The target is an NlpC/P60 domain-containing protein, and the binder is a nanobody, each numbered sequentially along its chain.

Target sequence: MLAAVAKTDAADAKPAAVQADDQAASPADTITDLRKALIALAMNLRDVRYVRGGHSPTTGFDCSGFVRYVFAHAIGVQLPTNSASQFLAGLKVKRADMKPGDLVFFHTSGRRQRITHVGIYISNGRFIHAPTYGKTVQISSLDEAYWAKRFVGAKRPEGMLALAGHNG

Starting nanobody sequence: QVQLQESGGGLVQSGGSLRLSCAASRNISSFAAMGWYRQAPGNQRELVASILSSGITDYVDSVKGRFTISRDIAENTVYLQMNSLNPEDTAVYYCKGMIERGGDYNDYWGKGTQVTVSS

Structures and outcomes alike are computed here: a prediction model's reading of the interface, not a laboratory assay, decided each one.

## Round 1: I56→L / K96→F / D104→S

For this binder, I56→L / K96→F / D104→S was predicted to hinder binding strongly, so the baseline stayed as it was. In the baseline, I56 in CDR2 sat at the edge of the target's H73 and A74. In CDR3, K96 hydrogen-bonded to the target's N44, and D104 formed a salt bridge with its R126. The model could not place the triple variant reliably, so its new contacts are unknown. One plausible reason is that serine carries no charge to pair with R126, but the three substitutions were not separated.

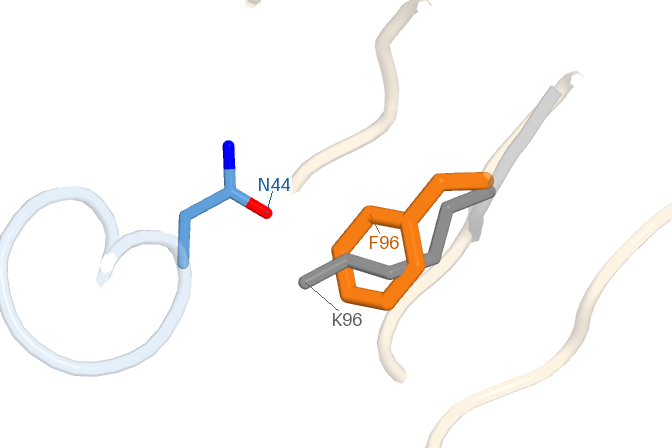
K96→F laid onto the earlier design's pose, near target residue N44, with the old side chain gray, the new one orange and the target blue. Only one of the repeated predictions is pictured each time, with dashes for its possible hydrogen bonds; the text follows the consensus of the predictions, so the two can differ.

## Round 2: A33→G / D58→E

It seems that the A33→G / D58→E variant would bind the target far less strongly than the baseline, which was kept. A33, in CDR1, lay lightly against the target's A40 and N44. D58, in CDR2, hydrogen-bonded to Y69 and H73 and rested against H73. No dependable placement emerged for the variant. Glutamate keeps the negative charge but is longer than aspartate, so the extra length may have suited this spot poorly. The change at A33 could also have contributed.

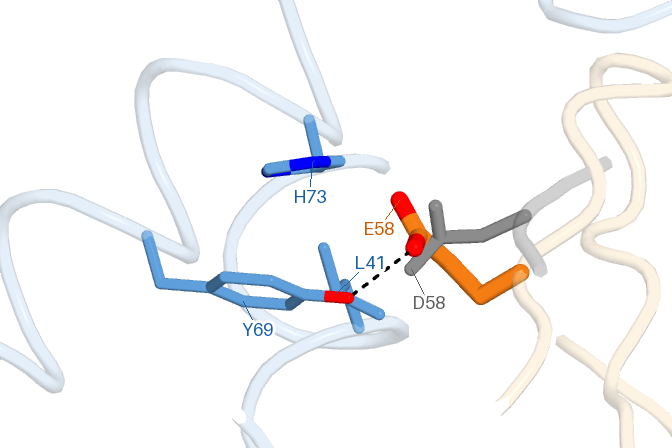
D58→E near target residues L41, Y69 and H73.

## Round 3: S50→N / G103→W / Y105→W

The S50→N / G103→W / Y105→W variant should bind the target much less tightly than the baseline, by this prediction, and was not carried forward. S50 in CDR2 made slight contact with the target's L41 and N44. In CDR3, the backbone of G103 hydrogen-bonded to R126, while the ring of Y105 covered I39 and M43. The variant's pose was too uncertain to read. Tryptophan is far bulkier than glycine, which may have crowded the loop, though the blame cannot be assigned to one position.

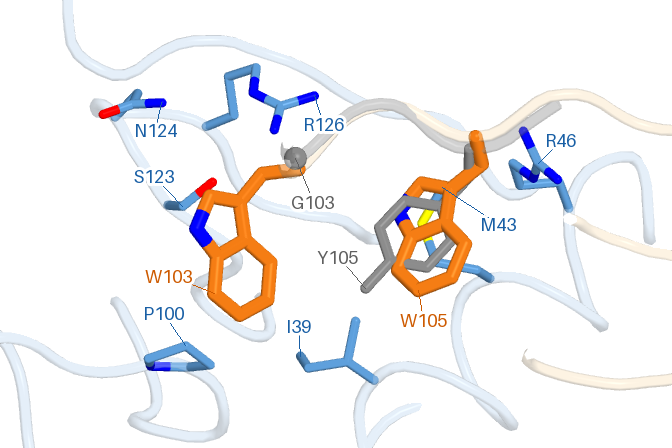
G103→W and Y105→W laid onto the earlier design's pose, near target residues I39, M43, R46, P100, S123, N124 and R126.

## Round 4: S50→I / L52→S

For this binder, S50→I / L52→S was predicted to hinder binding strongly, leaving the baseline unchanged. Both positions are in CDR2. S50 touched L41 and N44 only lightly, whereas L52 nestled against A37 and A40 on a target helix. The model gave no trustworthy pose for the pair. Serine is small and polar, so it probably could not replace leucine's greasy contact with those alanines. Isoleucine at position 50 changed at the same time and may have played a part.

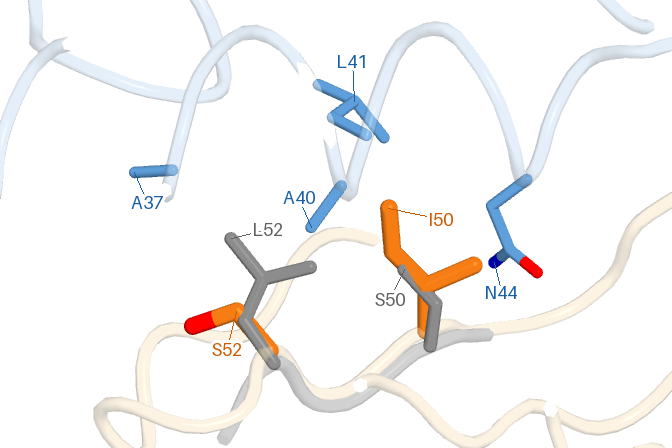
L52→S and S50→I laid onto the earlier design's pose, near target residues A37, A40, L41 and N44.

## Round 5: I56→T / T57→D / D104→E

It seems that the I56→T / T57→D / D104→E variant would bind the target more strongly than the baseline, and it became the new baseline. T56 kept the slight contact with H73 and A74 that I56 had made, and position 57 had no steady target contact before or after. The salt bridge from D104 to R126 was absent with E104 in the shifted pose. Elsewhere, the binder's framework residue L47 gained contact with the target's P57. These contacts do not clearly explain the predicted gain.

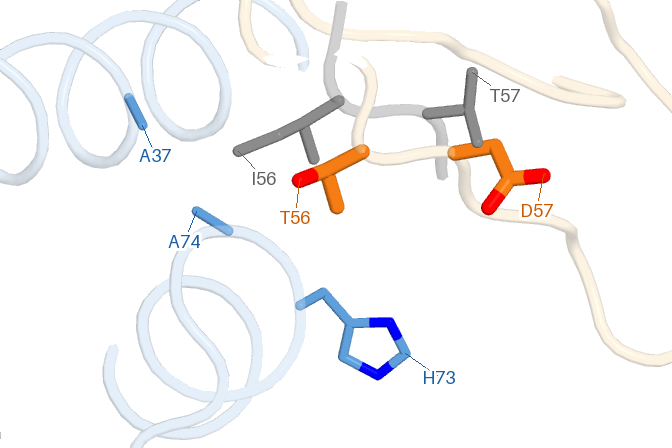
I56→T and T57→D near target residues A37, H73 and A74.

## Round 6: D58→N / Y59→H / D107→K

The D58→N / Y59→H / D107→K variant should bind the target less tightly than the baseline, according to the prediction, so it was set aside. N58 still rested against H73 but lost the hydrogen bonds D58 had made to Y69 and H73. Next to it in CDR2, H59 lost a faint contact with Y69. In CDR3, D107 had paired with the target's R46; K107 instead formed a salt bridge with the target's D47. Lysine has the same charge as R46, which may have made that region less favorable.

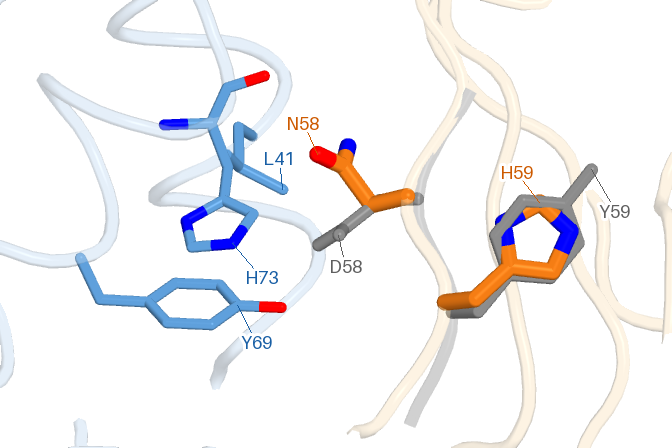
D58→N and Y59→H near target residues L41, Y69 and H73.

## Round 7: A33→Y / Y59→G / Y105→H

For this binder, A33→Y / Y59→G / Y105→H was predicted to hinder binding strongly, and the baseline held. A33 had brushed N44 and Y59 had brushed Y69, while Y105 made the more substantial contact, against I39 and M43. The variant could not be positioned with confidence. Histidine is smaller and more polar than tyrosine, so it may have covered those hydrophobic target residues less well. The other two substitutions leave that reading uncertain.

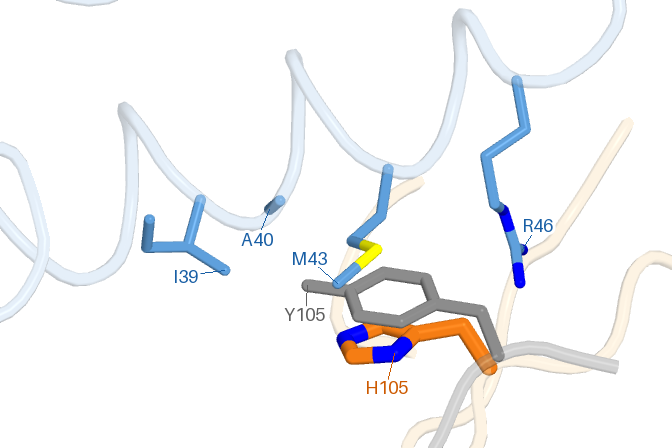
Y105→H near target residues I39, A40, M43 and R46.

## Round 8: A33→G / D58→M

It seems that the A33→G / D58→M variant would bind the target far less strongly than the baseline, which remained in place. G33 kept only the light touch on N44 that A33 had made. M58 gave up D58's hydrogen bonds to Y69 and H73 and settled against L45 and P57 instead, within a different overall pose. Methionine lacks aspartate's charge, so it could not replace that polar pairing, a likely but unisolated cause.

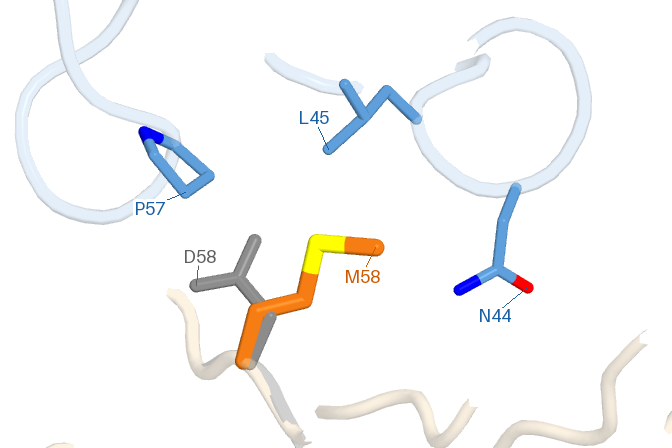
D58→M near target residues N44, L45 and P57, with the old binder laid onto the new pose.

## Round 9: S54→N / D57→T / N106→Y

The S54→N / D57→T / N106→Y variant should bind the target more tightly than the baseline, by this prediction, and it replaced that baseline. D57→T also restored the starting residue. N54 in CDR2 picked up a marginal contact with A37, but neither T57 nor Y106 in CDR3 held a steady target contact. The pose shifted: S50 gained a hydrogen bond to N44, while L47 lost its contact with P57. The new hydrogen bond may have helped, but no single substitution can be credited.

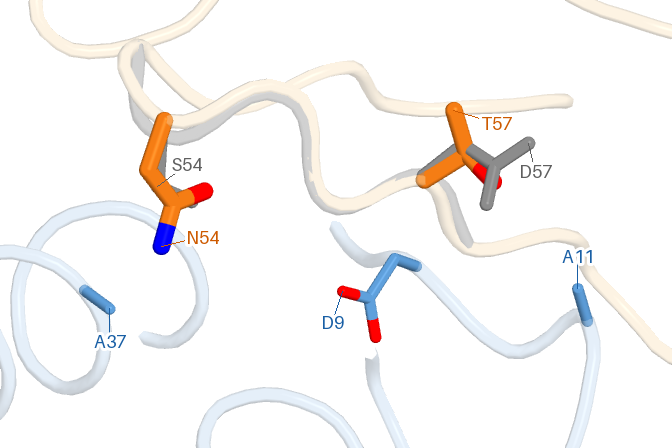
D57→T and S54→N near target residues D9, A11 and A37, with the old binder laid onto the new pose.

## Round 10: Y59→G / M98→L

For this binder, Y59→G / M98→L was predicted to help binding, so both substitutions were carried forward. G59 kept the slight contact with Y69. In CDR3, L98 covered the same A40 and M43 that M98 had. As the pose shifted, A33 came to rest on A40, L47 on N44, and L52 on A74. Leucine and methionine are both hydrophobic, which fits the preserved contact at position 98. The wider gains cannot be traced to either substitution alone.

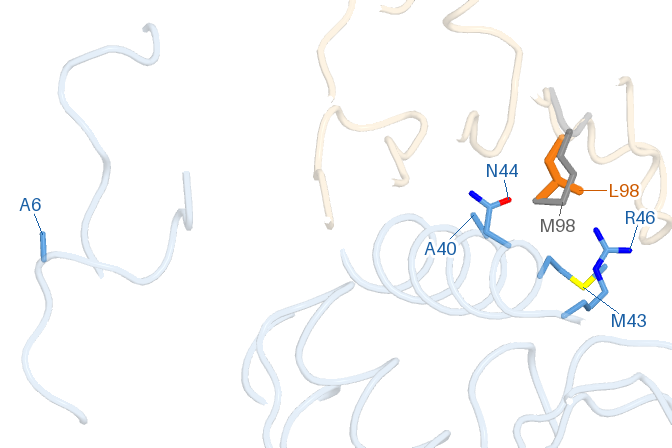
M98→L near target residues A6, A40, M43, N44 and R46.

## Round 11: A32→V / M34→Y / D107→A

It seems that the A32→V / M34→Y / D107→A variant would bind the target far less strongly than the baseline, which was retained. In CDR1, V32 made fuller contact with A40, and the backbone of residue 34 kept its hydrogen bond to N44. K96 also gained a hydrogen bond to the backbone of M43. Against that, A107 lost the salt bridge to R46, L47 left N44, D58 no longer lay against Y69, and the binder's D61 lost its hydrogen bond to S56. Alanine has no charge to pair with R46, a probable contributor.

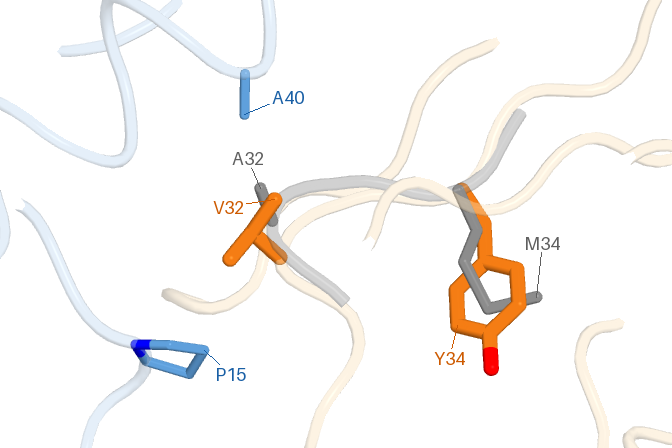
M34→Y and A32→V near target residues P15 and A40, with the old binder laid onto the new pose.

## Round 12: D58→N / K96→R / G103→A

The D58→N / K96→R / G103→A variant should bind the target much less tightly than the baseline, as predicted, so nothing changed. N58 stayed against H73 but lost the hydrogen bonds to Y69 and H73. R96 lost K96's hydrogen bond to N44 and, like lysine, sat near the similarly charged R46. The backbone of residue 103 still hydrogen-bonded to S123 and R126. L47 and S50 also lost contacts around L45 and N44. Asparagine's lack of charge may have hurt at position 58, but K96→R came with it.

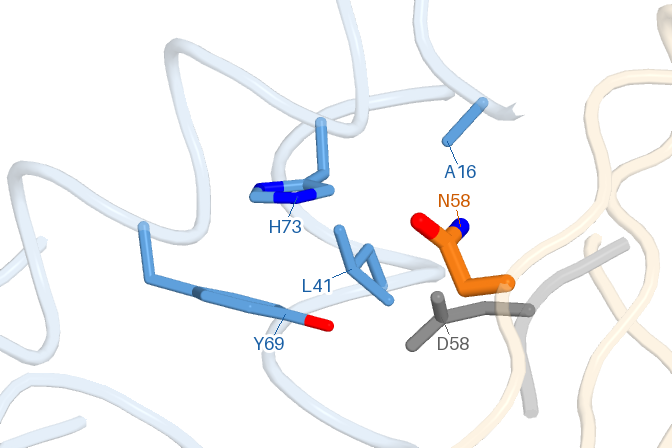
D58→N near target residues A16, L41, Y69 and H73.

## Round 13: G35→A / G103→V

For this binder, G35→A / G103→V was predicted to be binding-neutral, and the baseline was kept. A35 in CDR1 retained a light touch on N44. The backbone of V103 kept its hydrogen bond to R126 but lost the one to S123, and A33 moved off A40. Because the R126 bond comes from the backbone, a modest side chain at position 103 could plausibly leave it intact.

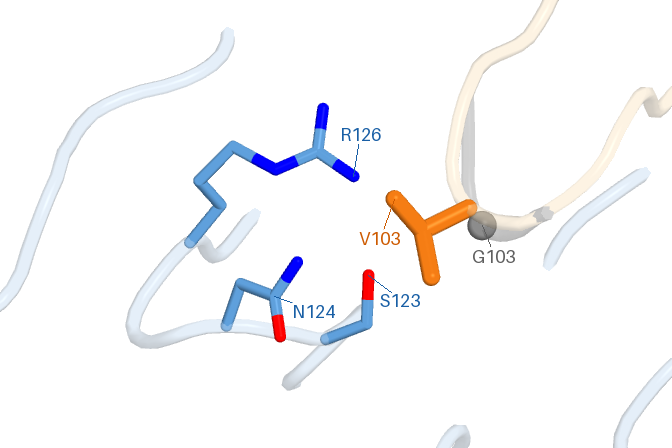
G103→V near target residues S123, N124 and R126.

## Round 14: T56→V / D58→N / D107→L

It seems that the T56→V / D58→N / D107→L variant would bind the target far less strongly than the baseline, which stood. T56 had touched H73 and A74 lightly, D58 had hydrogen-bonded to Y69 and H73, and D107 had paired with R46. The model reached no firm placement for the variant. Two negative charges were removed at once, a likely problem beside R46 in particular, though T56→V was not tested separately.

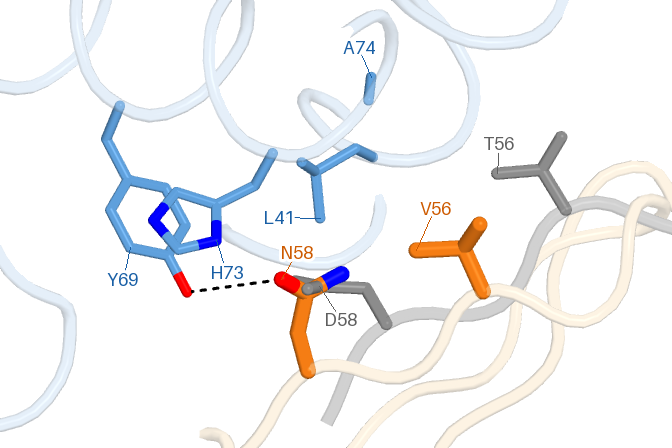
D58→N and T56→V near target residues L41, Y69, H73 and A74.

## Round 15: L98→F / E104→D

The L98→F / E104→D variant should bind the target less tightly than the baseline, the prediction indicated, so it was not adopted. F98 still covered A40 and M43. By this stage E104 formed a salt bridge with R126, and D104 reduced it to a marginal contact. L47 also left N44, and K96 lost its hydrogen bond there. Aspartate has the same charge as glutamate but is shorter, which may explain the weaker contact with R126 in this pose.

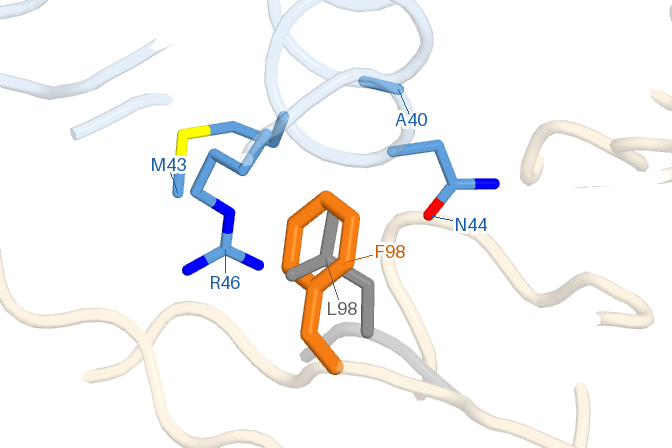
L98→F near target residues A40, M43, N44 and R46.

## The final design

The overall best was the design from round 10, predicted to bind far more strongly than the starting nanobody. It differs from the start by S54→N, I56→T, Y59→G, M98→L, D104→E and N106→Y.

Final nanobody sequence: QVQLQESGGGLVQSGGSLRLSCAASRNISSFAAMGWYRQAPGNQRELVASILSNGTTDGVDSVKGRFTISRDIAENTVYLQMNSLNPEDTAVYYCKGLIERGGEYYDYWGKGTQVTVSS

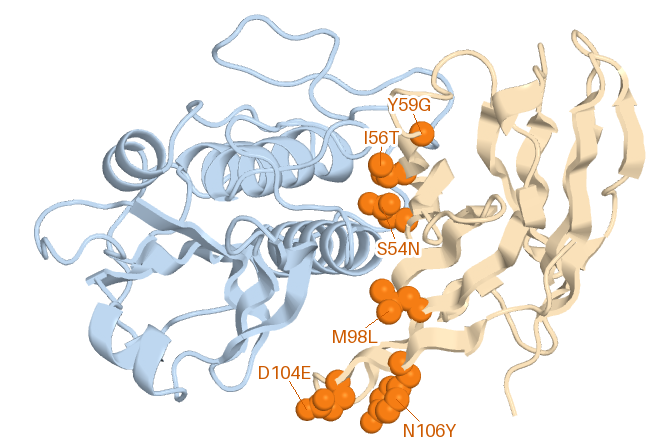
The whole final complex, with the target pale blue, the binder pale orange, and the side chains that differ from the start shown as orange spheres.

## What this target wants from a binder

The predictions favor a hydrophobic center with well-placed charges around it. On the target's helices, A37, A40, L41 and M43 suit L52, L98 and Y105. Position 98 accepted methionine or leucine, while phenylalanine appeared in a weaker variant. At 105, both tryptophan and histidine came in losing combinations, so tyrosine is the safer choice.

Aspartate is favored at 58, facing Y69 and H73: glutamate, asparagine and methionine all appeared in losing sets. A negative charge also looks valuable at 107, opposite R46, since lysine, alanine and leucine all fared worse in combination. Glutamate at 104 can pair with R126, but its advantage over aspartate was never isolated.

Around N44, the predictions favor keeping S50 and K96. Small residues look sensible at 33 and 103, although valine at 103 was tolerated alongside G35→A. Threonine at 56 and glycine at 59 belonged to improved designs, without proof that either helped alone. The main things to avoid are losing the negative charges at 58 and 107, putting a polar residue in place of L52, and adding great bulk at 103. Because every round combined substitutions, these are leanings to test, not settled rules.